Researcher: The target is a protein kinase domain-containing protein from fabids, possibly just one domain of it: MEMNENCDVYSFGVVTLEVIMGKHPGDLISLLSSSSSSSATTSTAHGILLKDVLDQRLEPPRNQVARIVASVAKLAFACLETNPQSRPTMQQISRELSIKRSPLSEMFGEITLGQLLV

The starting design is an antibody Fv: VH: QVQLVQSGAEVKKPGASVKVSCKASGYSLTSFAIHWVRQAPGQGLEWMGRIYPGSGNTKYAPRLQDRVTMTRDTSTSTVYMELSSLRSEDTAVYYCARFDILTVSLDYWGQGTTVTVSS VL: DVVMTQSPLSLPVTLGQPASISCKSSQSLDDDFYGALLNWFQQRPGQSPRRLIYEVSIRASGVPDRFSGSGSGTDFTLKISRVEAEDVGVYYCMQTSHEPYTFGQGTRLEIK

Computed backbone of the complex, before any changes:
């Protein structure tokens, strides 16, 4: 199940984005998909700040929570790669989520979607 | 492929200013901060400061704060570092480097720009 | 400013043998719960620096697994398990825990 479930990986990415955004991510996914088909338009969508797509009903994340949100967002976007062979496996996802990382602070507000999509 | 291409070598007299450019390709300039690091001949590396090209926000090393200015032109995917009131001690190779907030580190470096300050 | 001190400053190594470079900071780069923001860069002769390690021990993409980093607090180490000819160059540690960011003075690795 874990090693060959590309559909499960994509679904994990969608659910994960929905949790951190507080709404269905369909419009965001559509925007990023149309931008990636043209190199000229990818610059504008890639400049969108992560903080601006998060659930705005909640206080901005700080320190370790900011790290977790950023890491989880990056992983979710990797799961949404259009090429299924470019997506992480569920084993890789589990490993990435277990890595201890340093907290983020003021730098969180400068994270762009372009930085997460790399 | 990510690439940072810097302007060519400069020879300046003491008291002048120099402006070094750094053009990004292979990614969107506004997605990452650009940091500047210099290396005097035969010496190590000194962090000079950084710019977030999306917002234009800057921060400079305290030792250089009075003499350094960083700017950007997003339409040409280019950042600039200007150092004024040049001294012989400013002779160095100047590097721009891309900063990844997630790793809190410099992941790609420009080729360097040699600035020579001599009378 | 955080002072980063590397040792040795010059490191002659026989091909195929291990190498170890120490980096010490003048103040702690971590706390009890989180890792330090300590980086290692390699500068080959005539080239720009290239990132090897970030967050003490995480190898950057494309870096061979013979490179490893370790340490905490004020004491950090870069190891090369088997030195190859292309490893010649100067190695720098860099801390990004405290602004201004600072580098060690460099360790020149040479084949003897």
């Amino acid at each position: 199940m874990e090693m060959n479930e590309n559909c499960d990986v994509y679904s994990f990415g969608v659910v994960t984005l929905e949790v951190i955004m507080g709404k269905h991510p369909g419009d965001l996914i559509s925007l990023l998909s149309s931008s990636s088909s043209s190199s000229a338009t990818t610059s504008t969508a890639h400049g969108i700040l992560l903080k601006d797509v998060l659930d705005q009903r909640l206080e901005p994340p700080r320190n370790q929570v900011a790290r977790i949100v950023a890491s989880v967002a990056k992983l979710a976007f990797a799961c949404l790669e259009t090429n299924p062979q470019s997506r992480p496996t569920m084993q890789q996802i589990s490993r990435e989520l277990s890595i201890k990382r340093s907290p983020l602070s003021e730098m969180f507000g400068e994270i762009t979607l372009g930085q997460l999509l790399v | 492929q990510v690439q940072l291409v810097q302007s060519g070598a400069e020879v300046k007299k003491p008291g002048a200013s120099v402006k070094v450019s750094c053009k990004a390709s292979g990614y969107s300039l506004t997605s990452f901060a650009i940091h500047w690091v210099r290396q005097a001949p035969g010496q190590g590396l000194e962090w000079m400061g950084r710019i977030y090209p999306g917002s234009g926000n800057t921060k400079y090393a305290p030792r250089l704060q009075d003499r350094v200015t960083m700017t950007r032109d997003t339409s040409t995917s280019t950042v600039y570092m200007e150092l004024s009131s040049l001294r012989s001690e400013d002779t160095a190779v100047y590097y721009c480097a891309r900063f990844d907030i997630l790793t809190v580190s410099l992941d790609y470096w420009g080729q360097g720009t040699t600035v020579t300050v001599s009378s | 400013d955080v002072v980063m001190t590397q040792s040795p400053l010059s490191l002659p190594v026989t091909l195929g043998q291990p190498a170890s470079i120490s980096c010490k900071s003048s103040q702690s780069l971590d706390d009890d719960f989180y890792g330090a923001l300590l980086n290692w860069f390699q500068q080959r002769p005539g080239q720009s620096p290239r990132r090897l390690i970030y967050e003490v021990s995480i190898r950057a993409s494309g870096v061979p697994d013979r490179f490893s980093g370790s340490g905490s607090g004020t004491d950090f180490t870069l190891k090369i398990s088997r030195v190859e000819a292309e490893d010649v160059g100067v190695y720098y540690c860099m801390q990004t825990s405290h602004e201004p960011y600072t580098f060690g003075q460099g360790t020149r690795l040479e084949i003897k």

How does it sit?

Modeller: All structures and outcomes here are computed estimates, and none has been measured. Numbering is sequential along each chain. In CDR-H1, heavy S31 and F32 meet target T112, G114, Q115 and V118, while CDR-H2 reaches target E110. In CDR-H3, heavy F99, I101 and V104 gather around target M107, and the heavy L102 backbone hydrogen-bonds to target R67 and R101. CDR-L1 lies against target S102 and P103, and light E55 forms a salt bridge with target R101.

Researcher: What does heavy D100N do?

Modeller: It comes out about level with the parent, meaning the best design so far. In CDR-H3, both aspartate and asparagine only graze target Q115, so the charge seems to matter little. The heavy S31 backbone gains a hydrogen bond to target Q115, but the substitution is not kept.

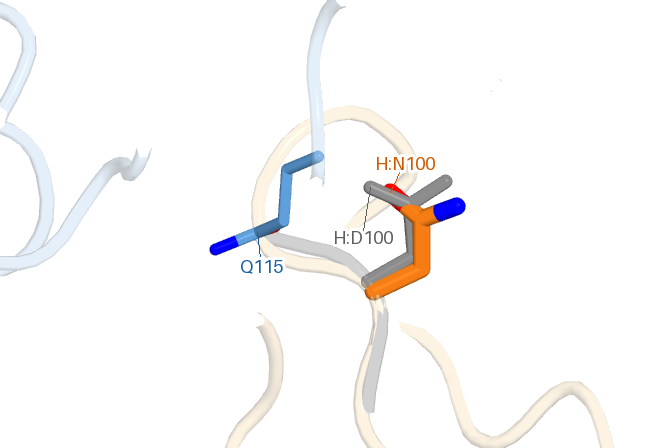
Heavy D100N is shown beside target Q115, with the old side chain gray, the new one orange and the target blue. In every panel, a dashed line is a polar contact in that particular model; the text goes by what most predictions agree on, which may be fewer bonds.

Researcher: And heavy T30I together with heavy S31A?

Modeller: This mutant outperforms in silico and becomes the parent. Heavy T30 only brushes the target, whereas the larger, nonpolar isoleucine rests on target T44 and G47 in a helix. Heavy A31 keeps serine's contact with target G114 and backbone hydrogen bond to T112, adding another to Q115. Nearby, heavy S28 now meets target H46. Closer packing may explain the gain, though this pair alone cannot assign the credit.

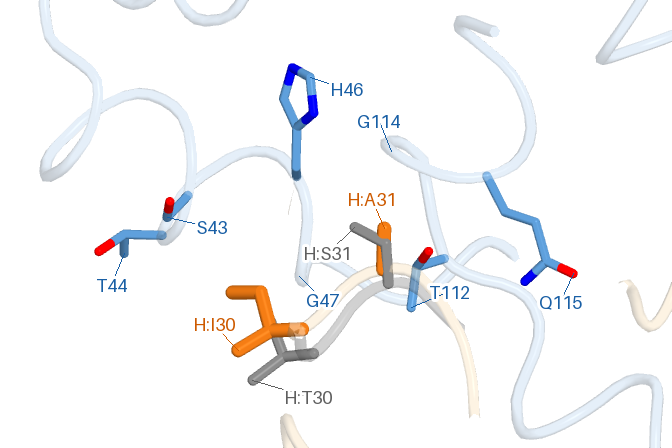
Heavy T30I and S31A are shown with target T44, H46, G47, T112, G114 and Q115.

Researcher: What about heavy L102I?

Modeller: It is computed to be unfavorable. Isoleucine still touches target K74 and L116, and its backbone still bonds to target R67, but the bond to target R101 disappears, as does light E55's packing against that arginine. Branching nearer the backbone may shift CDR-H3, so leucine stays.

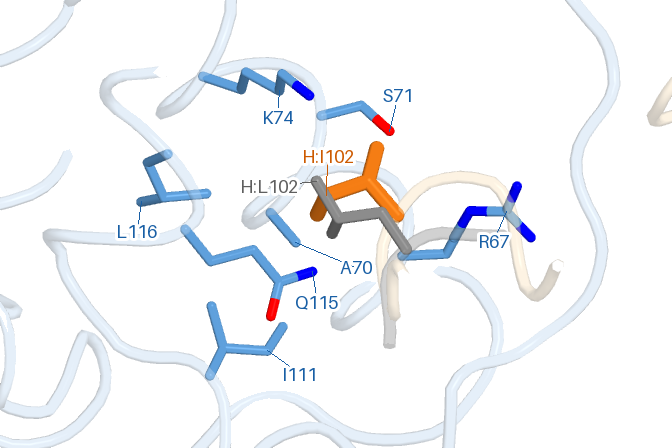
Heavy L102I is shown among target R67, K74, I111, Q115 and L116.

Researcher: How does heavy F32L fare with light E55N?

Modeller: The pair underperforms badly in silico and is dropped. In the parent, heavy F32 lies against target Q115 and V118, and light E55 in CDR-L2 forms salt bridges with target R67 and R101. The mutant cannot be placed reliably. Losing the ring, the charge or both could be responsible.

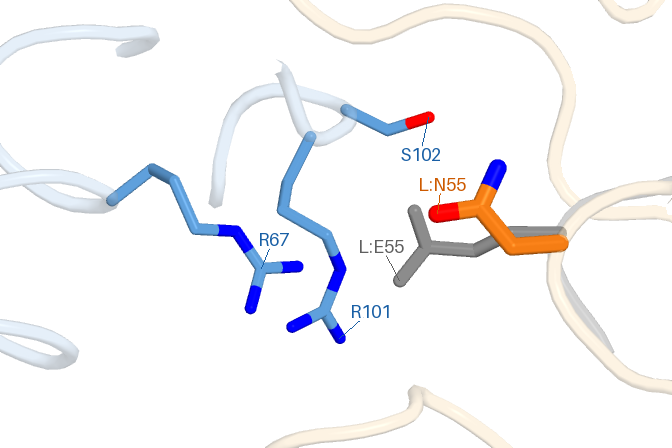
Light E55N is shown near target R67, R101 and S102, with the mutant laid onto the parent's pose.

Researcher: What happens with light F33D?

Modeller: It is computed to be favorable and is carried forward. Neither phenylalanine nor aspartate at this CDR-L1 position makes lasting contact with the target, so the contacts do not explain the gain.

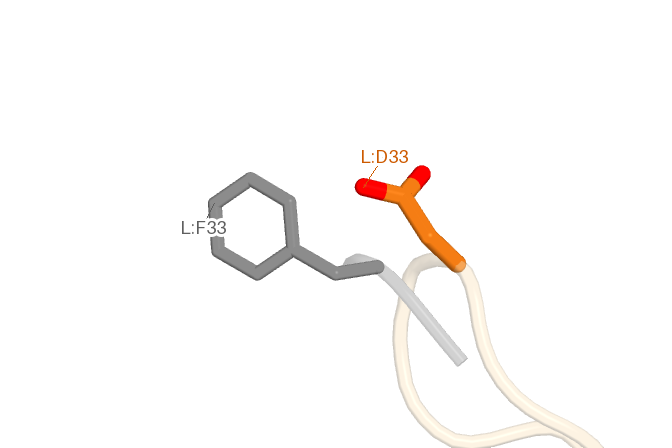
Light F33D is shown with no target residue close enough to draw.

Researcher: And heavy F99D?

Modeller: That mutant underperforms by a wide margin in silico. Phenylalanine leans on target M107, whereas aspartate finds no stable partner, and the heavy L102 backbone loses its bond to target R101. A short, charged side chain probably cannot replace a ring against nonpolar methionine. The parent stands.

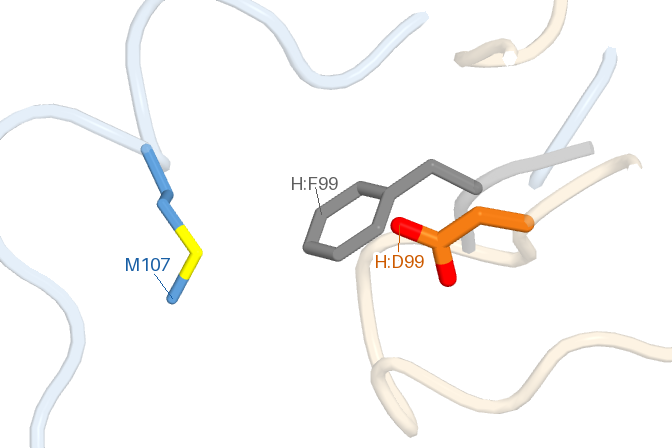
Heavy F99D is shown beside target M107.

Researcher: What about returning to serine with heavy A31S?

Modeller: The change is computed to be neutral, so alanine stays. Both residues touch target G114 and bond through the backbone to target T112 and Q115, although heavy S28 loses a hydrogen bond to target S43. This suggests that heavy T30I supplies most of the earlier pair's gain.

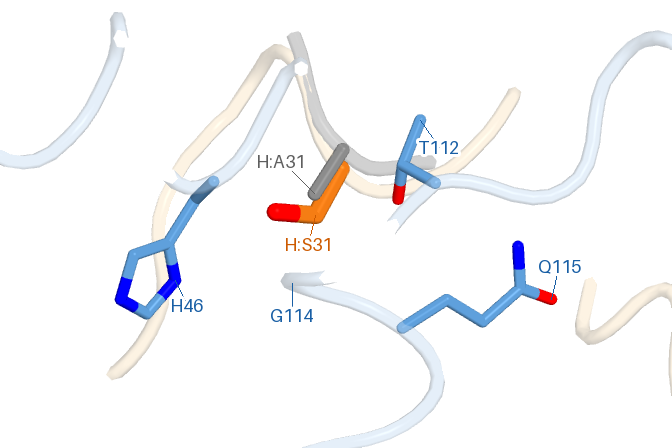
Heavy A31S is shown with target H46, T112, G114 and Q115.

Researcher: And heavy A31Y?

Modeller: It is computed to be strongly unfavorable and is set aside. Alanine sits against target G114 with its backbone within bonding reach of the target, while the tyrosine mutant has no dependable pose. The ring is probably too bulky for so close an approach.

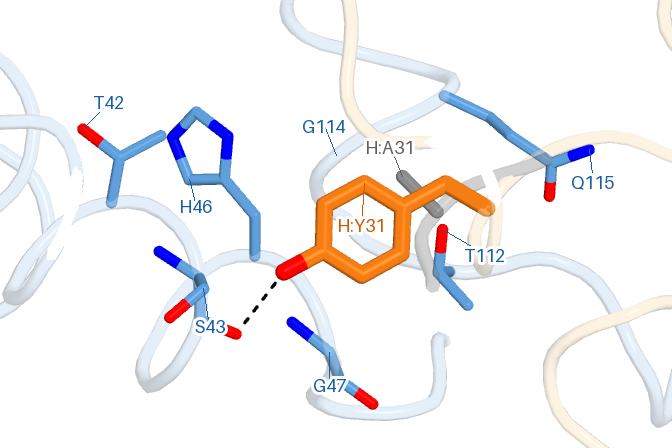
Heavy A31Y is shown with target S43, H46, G47, T112, G114 and Q115.

Researcher: What does heavy V104W do?

Modeller: In silico it underperforms severely. Valine in CDR-H3 nestles against target M107, but with tryptophan the complex cannot be modelled with confidence. The site likely lacks room for an indole, and valine is retained.

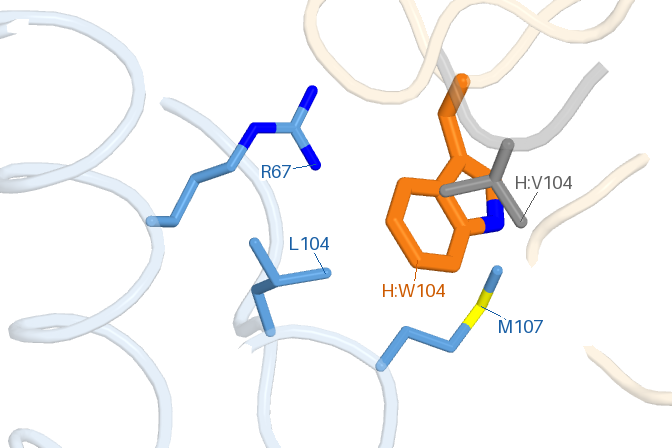
Heavy V104W is shown with target R67, L104 and M107.

Researcher: How about heavy I101N?

Modeller: This mutant outperforms the parent in silico and replaces it. Asparagine preserves isoleucine's contacts with target M107, E110, I111 and Q115, including the backbone bond to Q115, and adds a side-chain hydrogen bond to that glutamine. An amide of similar size seems to suit this partly polar patch. Heavy L102 also gains contact with target I111 and Q115. Light E55 now bonds to the backbone of target S102, while light G35 loses its bond to that serine.

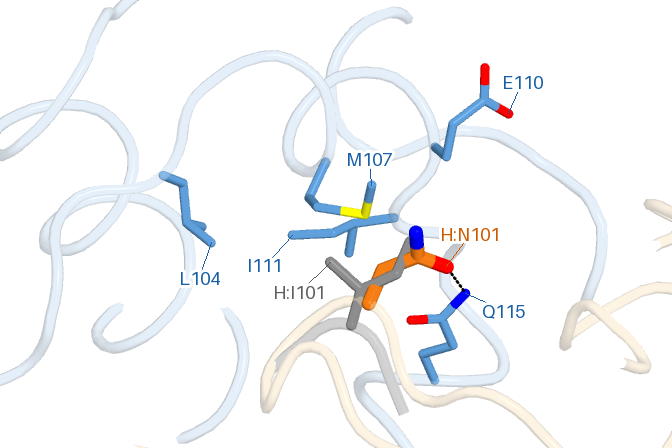
Heavy I101N is shown among target L104, M107, E110, I111 and Q115.

Researcher: And heavy Y52H, in CDR-H2?

Modeller: It roughly matches the parent in silico and is not adopted. Tyrosine rests on target E110, which the smaller histidine hardly reaches. Heavy N101 gains a hydrogen bond to that glutamate, perhaps offsetting the lost packing.

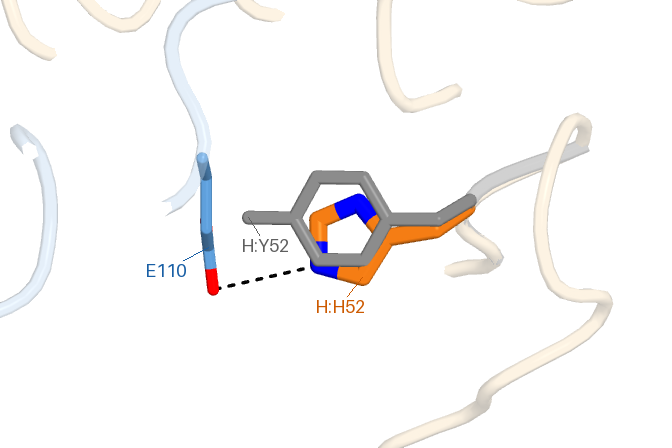
Heavy Y52H is shown beside target E110.

Researcher: What comes of heavy L102Q with light D33L?

Modeller: Together they are computed to be highly unfavorable, and neither is kept. Heavy L102 lies against target I111, Q115 and L116, with backbone bonds to target R67 and R101, whereas glutamine merely rests on that R67. Light D33 skims target N63 and P103, but leucine there meets target P60 and F108, and the Fv sits differently. Removing one nonpolar side chain and adding another elsewhere may encourage that shift, but their effects cannot be separated.

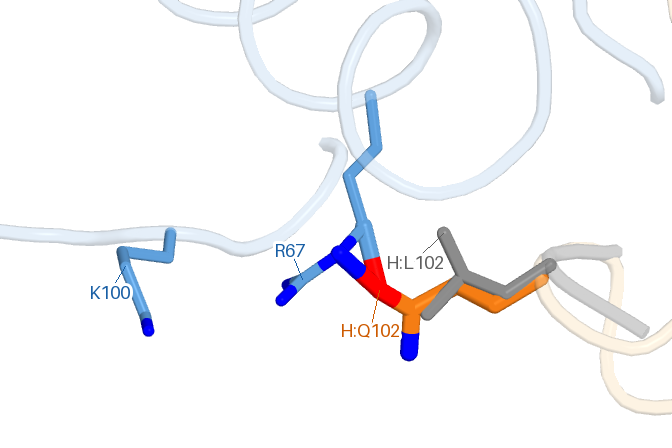
Heavy L102Q is shown near target R67 and K100, with the parent laid onto the new pose.

Researcher: What about heavy F99M?

Modeller: It underperforms in silico, so phenylalanine remains. Although nonpolar, methionine fails to maintain the ring's contact with target M107. Heavy N101 also loses touch with target I111, and heavy L102 with target Q115. Taken with the aspartate mutant, this suggests that the ring's shape matters as well as its hydrophobicity.

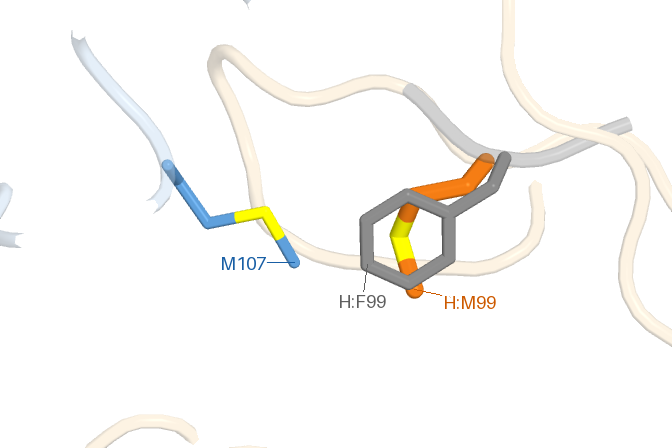
Heavy F99M is shown beside target M107.

Researcher: How does heavy A31Y fare in the current parent?

Modeller: Again it underperforms heavily in silico and is rejected. Alanine here fits against target H46 and G114, while tyrosine leaves the placement uncertain. Crowding remains the likely cause.

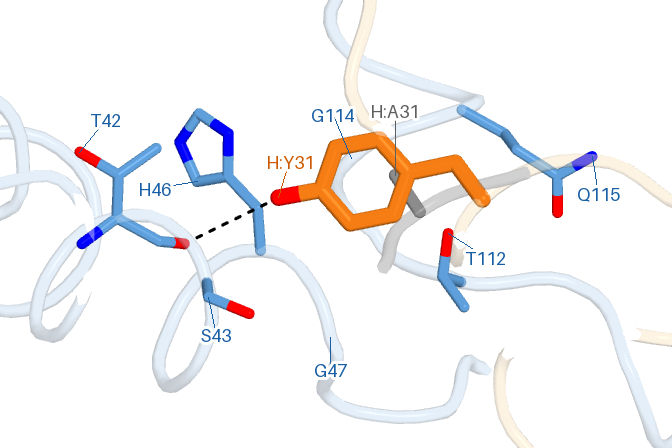
Heavy A31Y is shown amid target T42, S43, H46, G47, T112, G114 and Q115.

Researcher: And heavy A31D?

Modeller: It is computed to be very unfavorable, leaving alanine in place. Aspartate keeps alanine's contacts and even adds a hydrogen bond to target H46. However, heavy S28 loses its hold on target S43 and H46, and heavy I30 on target T44. Accommodating the carboxylate may cost the loop more than the new bond returns.

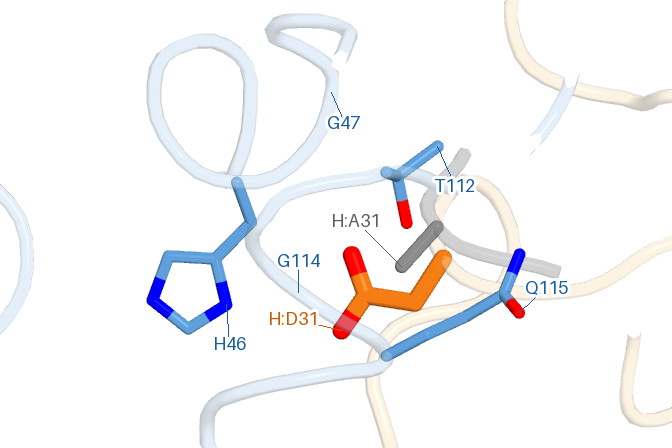
Heavy A31D is shown with target H46, G47, T112, G114 and Q115.

Researcher: What does heavy F32W do?

Modeller: It makes little difference in silico, and the parent is unchanged. Tryptophan covers target Q115 and V118 as phenylalanine does, though heavy A31 loses contact with target G114 and light I58 with target R101. The larger ring appears tolerated without adding anything.

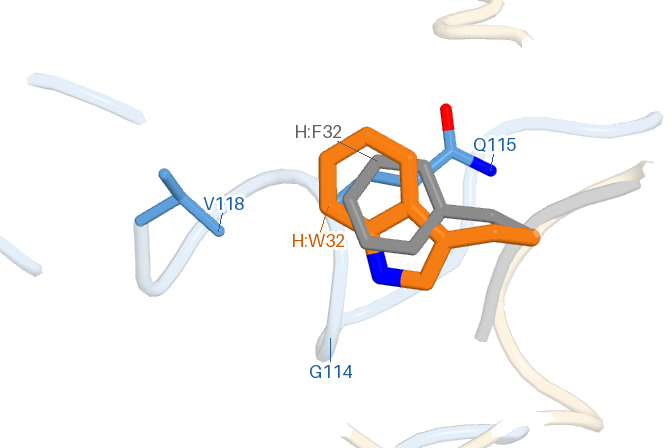
Heavy F32W is shown with target G114, Q115 and V118.

Researcher: Which design is best overall?

Modeller: The one carrying heavy T30I, S31A and I101N with light F33D. It far outperforms the start in silico and has a confidently predicted interface: VH: QVQLVQSGAEVKKPGASVKVSCKASGYSLIAFAIHWVRQAPGQGLEWMGRIYPGSGNTKYAPRLQDRVTMTRDTSTSTVYMELSSLRSEDTAVYYCARFDNLTVSLDYWGQGTTVTVSS VL: DVVMTQSPLSLPVTLGQPASISCKSSQSLDDDDYGALLNWFQQRPGQSPRRLIYEVSIRASGVPDRFSGSGSGTDFTLKISRVEAEDVGVYYCMQTSHEPYTFGQGTRLEIK

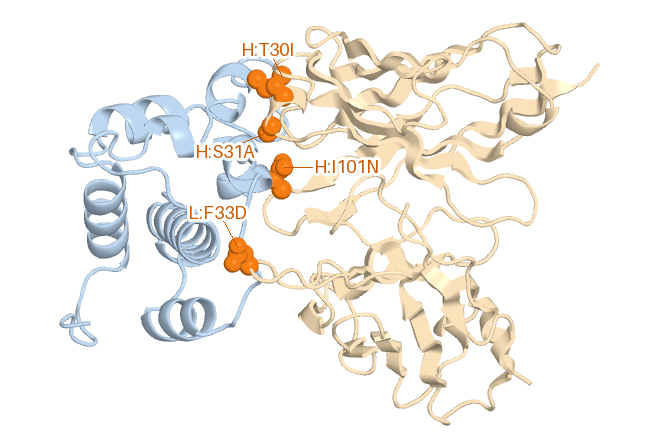
The whole final complex is shown with the target pale blue, the binder pale orange and the side chains that differ from the start as orange spheres.

Researcher: What does this target want from a binder?

Modeller: The predictions favor a close-fitting CDR-H1, with isoleucine at heavy 30 against target T44 and G47, a small, uncharged residue at heavy 31, and probably an aromatic at heavy 32. In CDR-H3 they favor phenylalanine at heavy 99 and compact valine at heavy 104 around target M107, an amide at heavy 101 to bond with target Q115, and leucine at heavy 102. Light E55 complements target R67 and R101, though its contribution is not isolated, and aspartate is preferred to phenylalanine at light 33 for unclear reasons. The predictions argue against bulk or negative charge at heavy 31, aspartate or methionine at heavy 99, isoleucine at heavy 102 and a large ring at heavy 104.